The target was an RNA 2',3'-cyclic phosphodiesterase from Desulfococcus, and the binder a 124-residue nanobody.

Target: MDRIRAFIAFKIPESVLCHIRSIQETLAAGGISMRWTPVENVHLTLKFLGDIRPTAVESIFEAMTGSVQAAFPLRFSAKGLGVFPGIHRPRVLWIGLKGDTALLIDLQRRLDVALEALGFAPELRSFKAHLTIGRARGPLNPQKLALLLASAGSAESPQFSVDKLILFQSELYPRGPIYTELKTAVLAG

Starting design: QVQLQESGGGLVQAGGSLRLSCTVSGRTYSRYAMGWFRQAAGKGREFVAAMKWGSGSTYHTDSVKGRFTISKDSAKNTMYLQMNSLKPEDTAVYYCAHGFDDDGNPTEDDYDNWGQGTQVTVSS

This is the structural model for those sequences.
Amino acid sequence: MDRIRAFIAFKIPESVLCHIRSIQETLAAGGISMRWTPVENVHLTLKFLGDIRPTAVESIFEAMTGSVQAAFPLRFSAKGLGVFPGIHRPRVLWIGLKGDTALLIDLQRRLDVALEALGFAPELRSFKAHLTIGRARGPLNPQKLALLLASAGSAESPQFSVDKLILFQSELYPRGPIYTELKTAVLAG
Amino acid sequence: QVQLQESGGGLVQAGGSLRLSCTVSGRTYSRYAMGWFRQAAGKGREFVAAMKWGSGSTYHTDSVKGRFTISKDSAKNTMYLQMNSLKPEDTAVYYCAHGFDDDGNPTEDDYDNWGQGTQVTVSS
């Protein structure tokens, strides 16, 4: 019985990925050692599904399509660097989003409700729109990190739109995950 | 700090079953994942299975899919690994791991607290 690991996300356009690569390079040159996210793997995640049966793909796609019905493409720019869970114990480095974030939160909520009907537990915490760009390898100096994040995080990416909500398969390999697009729901308006 | 206590390892014949337990205590992240890793003699530590604690979403490495099941008892702060249809190549020290739950990555680097390990030996 095959199970696949899946998540639902928007892809990020190349111009924004180039911006992100520049930020990663700046932070690395500043002495921040992280496991950097390959920019082709950067995505705006709305829901992680975990291990699913391939037979669930069609019902998940129907939930995605229903959730984006009548939604217009969403517009953002990427700006501002932060860490989860916080500066004193950083594990995840992210860049924030500006723009249609209220609409994105509403979309994520509708998606979460639709997927709950299929047996996927809802996310109980507030959704925060962000793009993960690196993960900590070990402890980092909080004061040095805060200064570098403020400096590198002042740059704003070009404005971009997302209009394709994608169901991805994720396969874990020693060099990192490989993502395959299974289904696409279009935000046409 | 987070403390992790594994139990349930032992010797079992091929085709048999074991259930490992890992109890979590101490201060945890507000959003965390738990995982099982294993290390066979002379090899590196490898991912077995993981669970996002809040949502309960799980995933397993390909070699154990269908045979191993990760689960939890939130009231006891305990994670389990049910191992069925055991094979000699499953012989290893099994480690419980705890880390911040970032969406999507079950690599060893995602975990910053580890148990001491419990031996599982599968005889042919």

We number each chain sequentially, without an antibody scheme. All the structures and outcomes here are predictions, untested by experiment.

The nanobody sat on an arginine-rich surface. Its Y29, in CDR1, and F100, in CDR3, lay against the target's P85 and R91, while CDR3 aspartates paired with target R35, R89, R91 and R135. CDR2 reached target R5, F48 and D51.

## Y29R+D102S

Binder Y29 rested on target P85, R89 and R91, hydrogen-bonding to R89, and D102 touched V92 and paired with R135. This variant was predicted to bind far worse, with no reliable pose. Adding positive charge and removing negative charge probably both suited this basic surface poorly.

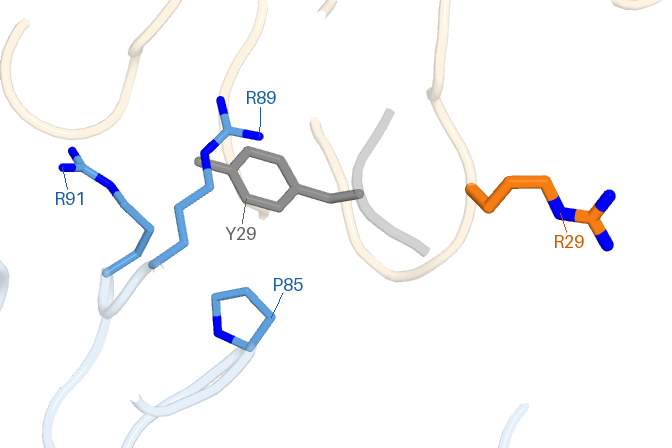
Y29R overlaid on the earlier pose near target P85, R89 and R91, with the old side chain gray, the new orange and target residues blue. In every panel, a dashed line is a polar contact in that particular model; some don't hold up in repeat predictions, and the text doesn't count them.

## Y59R+D103E

Binder Y59 lay against target R5, and D103 against F48. Taking on these edits brought a large predicted loss of binding, and the model could not place the nanobody confidently. An arginine beside target R5 might be repelled, though the longer acid could share the blame.

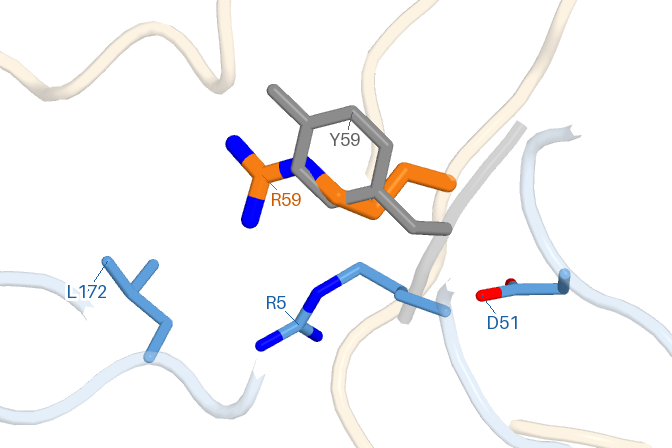
Y59R with target R5, D51 and L172.

## Y59Q+P106L

Again we start from Y59 on target R5, now along with CDR3's P106 on target L172. The expected effect on affinity was beneficial, making this the best design so far. Q59 hydrogen-bonded to target R5 and touched F48, while L106 only grazed R5. Binder D102 gained hydrogen bonds to target H130 and T132, and D103 took over the R135 salt bridge. A neutral amide may suit R5, or losing proline may have let the loop resettle.

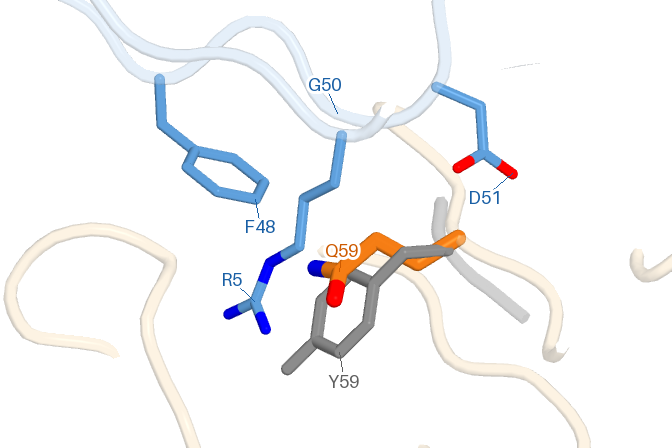
Y59Q with target R5, F48, G50 and D51.

## Q59Y+D110Y

Binder Q59 contacted target R5 and F48, and D110 bridged R35 and R135. In the model, these edits seemed to hurt binding badly, leaving no dependable pose. Tyrosine at 59 had been accommodated at the start, so suspicion fell more on the bulky ring replacing D110.

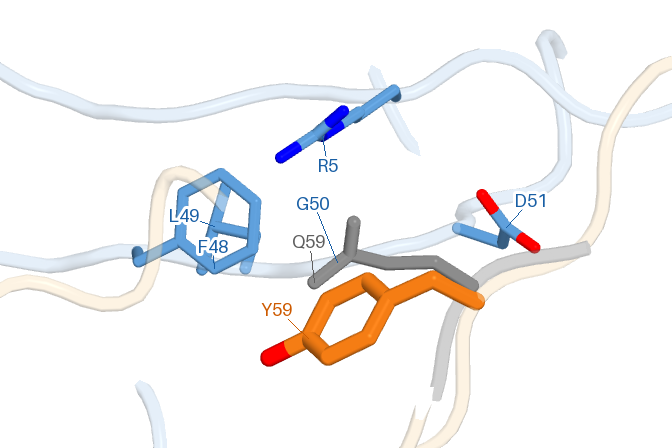
Q59Y with target R5, F48, L49, G50 and D51.

## L106I+D110S

Binder L106 grazed target R5, and D110 held its two salt bridges. This variant was predicted to bind about equally, and was not kept. I106 brushed target L172, and S110 brushed R91 and R135. Binder D102 and D109 picked up salt bridges to R135 and R35, perhaps covering for the missing acid.

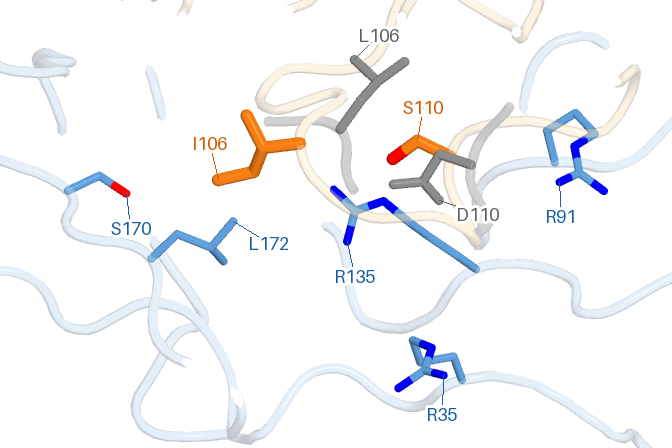
D110S and L106I with target R35, R91, R135, S170 and L172.

## K52R+G54N

In CDR2, K52 rested on target F48, and G54 had no lasting contact. Together these edits gave a predicted improvement in binding and were carried forward. R52 formed a salt bridge with target E123, N54 lightly touched L124 and R125, and the backbone of binder L106 bonded to R5. Here a positive side chain had an acidic partner, a plausible source of the gain.

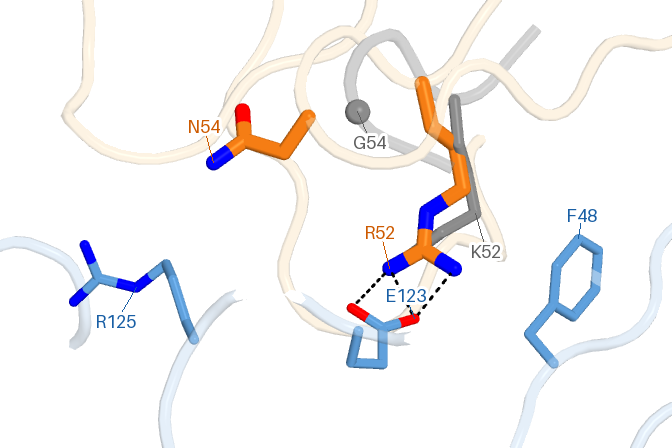
K52R and G54N with target F48, E123 and R125.

## R52M+S55E

Binder R52 paired with target E123, while S55 skimmed A121 and P122. The computed effect on affinity was detrimental. M52 settled on target F48, and E55 sat near E123. Trading attraction for repulsion probably cost more than binder R31 recovered by pairing with E123.

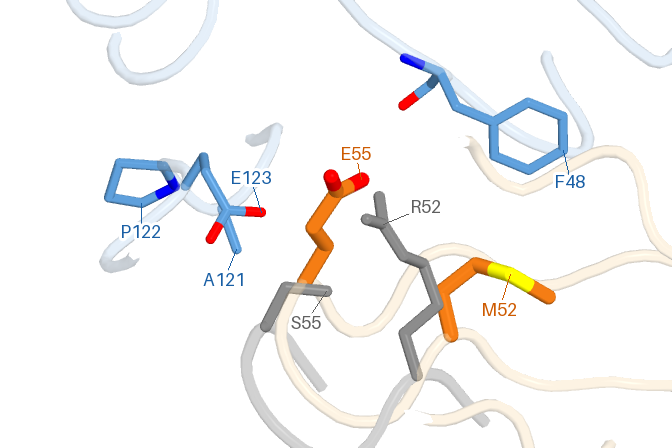
S55E and R52M with target F48, A121, P122 and E123.

## R31K+D102S+D110Q

Binder R31 lay against target R125 despite their like charges. D102 touched target F84 and V92 and bonded to H130 and T132, and D110 paired with R35. These edits seemed to hurt predicted binding severely, and no trustworthy pose emerged. Removing two acids from a basic site was the likely trouble, and D102S had now appeared in two large losses.

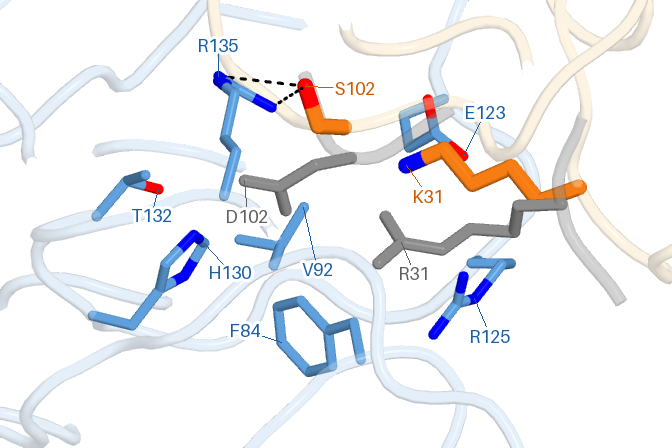
D102S and R31K with target F84, V92, E123, R125, H130, T132 and R135.

## R31Q+D112Q

Binder R31 leaned on target R125, and CDR3's D112 paired with R91. The variant was expected to bind far worse than the best design so far. Q31 hydrogen-bonded to target R125, which looked favorable, but Q112 touched R91 without a salt bridge, and binder D102 lost its bond to H130. Those losses may have outweighed the relief from repulsion.

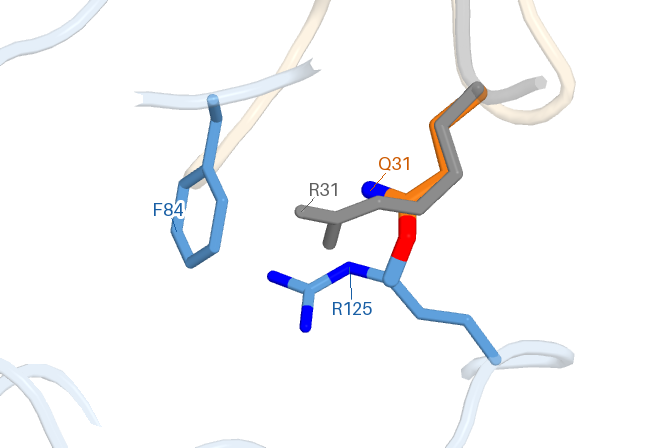
R31Q with target F84 and R125.

## S30I+D102R

CDR1's S30 brushed target R125, and D102 sat among F84, V92, H130 and T132. With these edits came a large modelled loss of binding and no credible pose. Reversing the charge at 102, so near target R135, seemed the likelier cause.

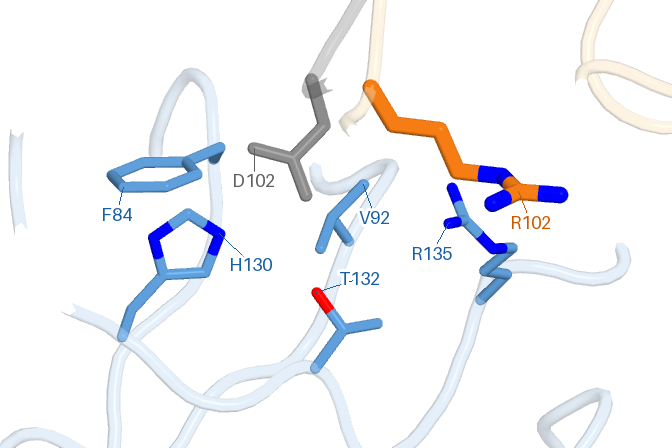
D102R overlaid on the earlier pose near target F84, V92, H130, T132 and R135.

## N54F+G104N

Binder N54 lightly touched target L124 and R125, and CDR3's G104 skimmed R5 and F48. The predicted effect on affinity was strongly detrimental. F54 found no stable partner, and N104 grazed target T45, T132 and R135. Binder R52 lost E123, and D102 lost H130 and T132. The larger side chains may have shifted both loops.

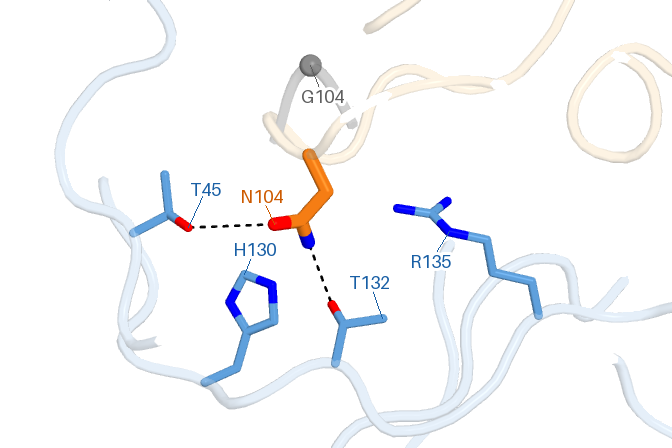
G104N, with the old binder overlaid on the new pose, near target T45, H130, T132 and R135.

## Y29H+F100L+D103S

Binder Y29 and F100 together covered target F84, P85, R89, R91 and V92, while D103 paired with R135. By the prediction, these edits did great harm to binding, and the placement became uncertain. Smaller side chains probably covered that patch less well, though the lost acid could also have mattered.

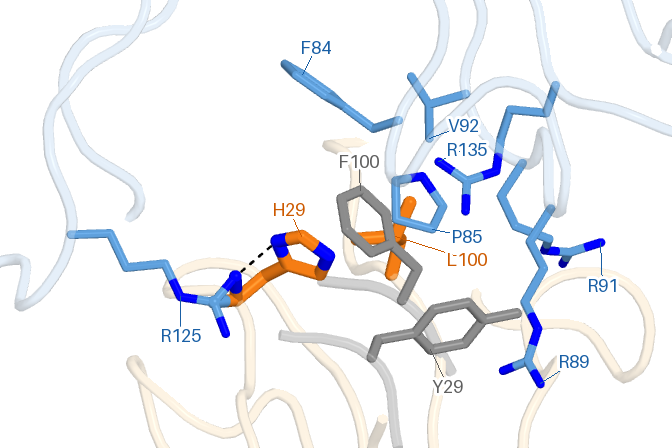
F100L and Y29H with target F84, P85, R89, R91, V92, R125 and R135.

## G104F+D112Q

Binder G104 skimmed target R5 and F48, and D112 paired with R91. This variant was predicted to bind worse. F104 lay on target F48 and bonded to R5 through its backbone, but binder N105 and L106 lost those same contacts, so little was added. Q112 again lacked the salt bridge, a plausible cost in both variants carrying it.

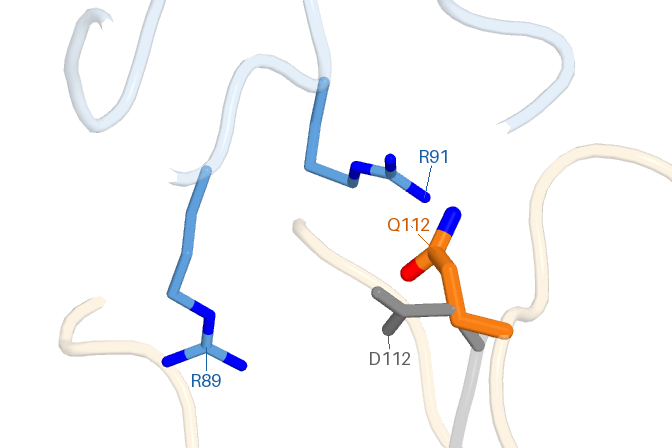
D112Q with target R89 and R91.

## R27K+Y29W+D112E

The backbone of CDR1's R27 and the side chain of Y29 both bonded to target R89, and D112 paired with R91. Adopting these edits meant a predicted loss of binding. K27 only brushed R89, and W29 kept the tyrosine's packing without its hydrogen bond. Although E112 paired with both arginines, it apparently could not make up for the lost bonds.

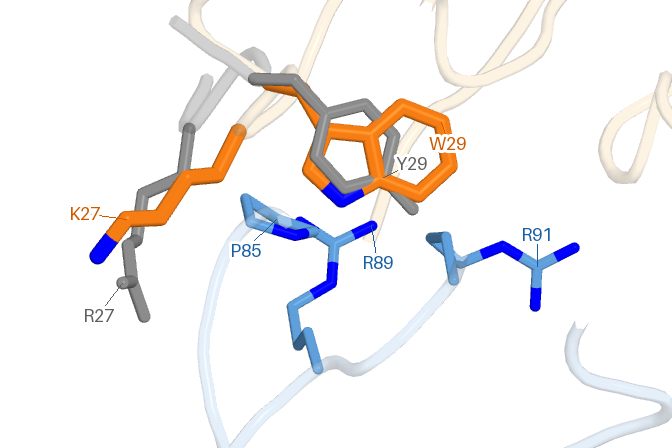
Y29W and R27K with target P85, R89 and R91.

## S30I+S55Q+D109L

Binder S30 brushed target R125, S55 skimmed A121 and P122, and CDR3's D109 rested on R35. The expected effect on affinity was strongly beneficial, and all three edits were kept. Q55 hydrogen-bonded to the backbone of target A121 and lay against A121 and E123. L109 packed along target R35 and bonded to it through its own backbone, while I30 had no persistent contact. Glutamine's reach and leucine's fit against the arginine's hydrocarbon stem probably helped, though neither was isolated. The presence of S30I here also pointed to D102R as the earlier problem.

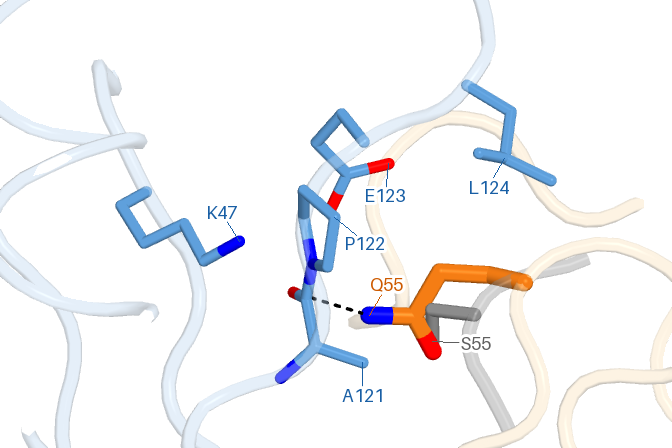
S55Q with target K47, A121, P122, E123 and L124.

That variant was the overall best, with a confidently modelled interface and far better predicted binding than the start. It carried S30I+K52R+G54N+S55Q+Y59Q+P106L+D109L.

Final design: QVQLQESGGGLVQAGGSLRLSCTVSGRTYIRYAMGWFRQAAGKGREFVAAMRWNQGSTQHTDSVKGRFTISKDSAKNTMYLQMNSLKPEDTAVYYCAHGFDDDGNLTELDYDNWGQGTQVTVSS

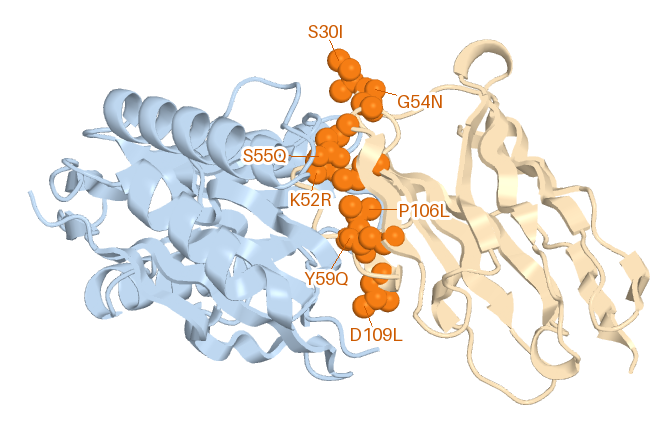
The final complex, with the target pale blue, the binder pale orange and side chains that differ from the start as orange spheres.

So what does this target want? With edits always made in groups, each preference is an inference. The predictions favored the binder's aromatic Y29 and F100 over the target's P85 and R91, and its acids D102, D110 and D112 facing target H130, R35, R135 and R91. Not every acid was needed, since leucine served at 109 and serine was tolerated at 110. In CDR2 they favored arginine at 52 for target E123, and neutral glutamine at 55 and 59. They argued against new positive charge beside the target's arginines, an acid beside its E123, replacing D102, neutralizing D112, and added bulk at binder positions 104 and 110.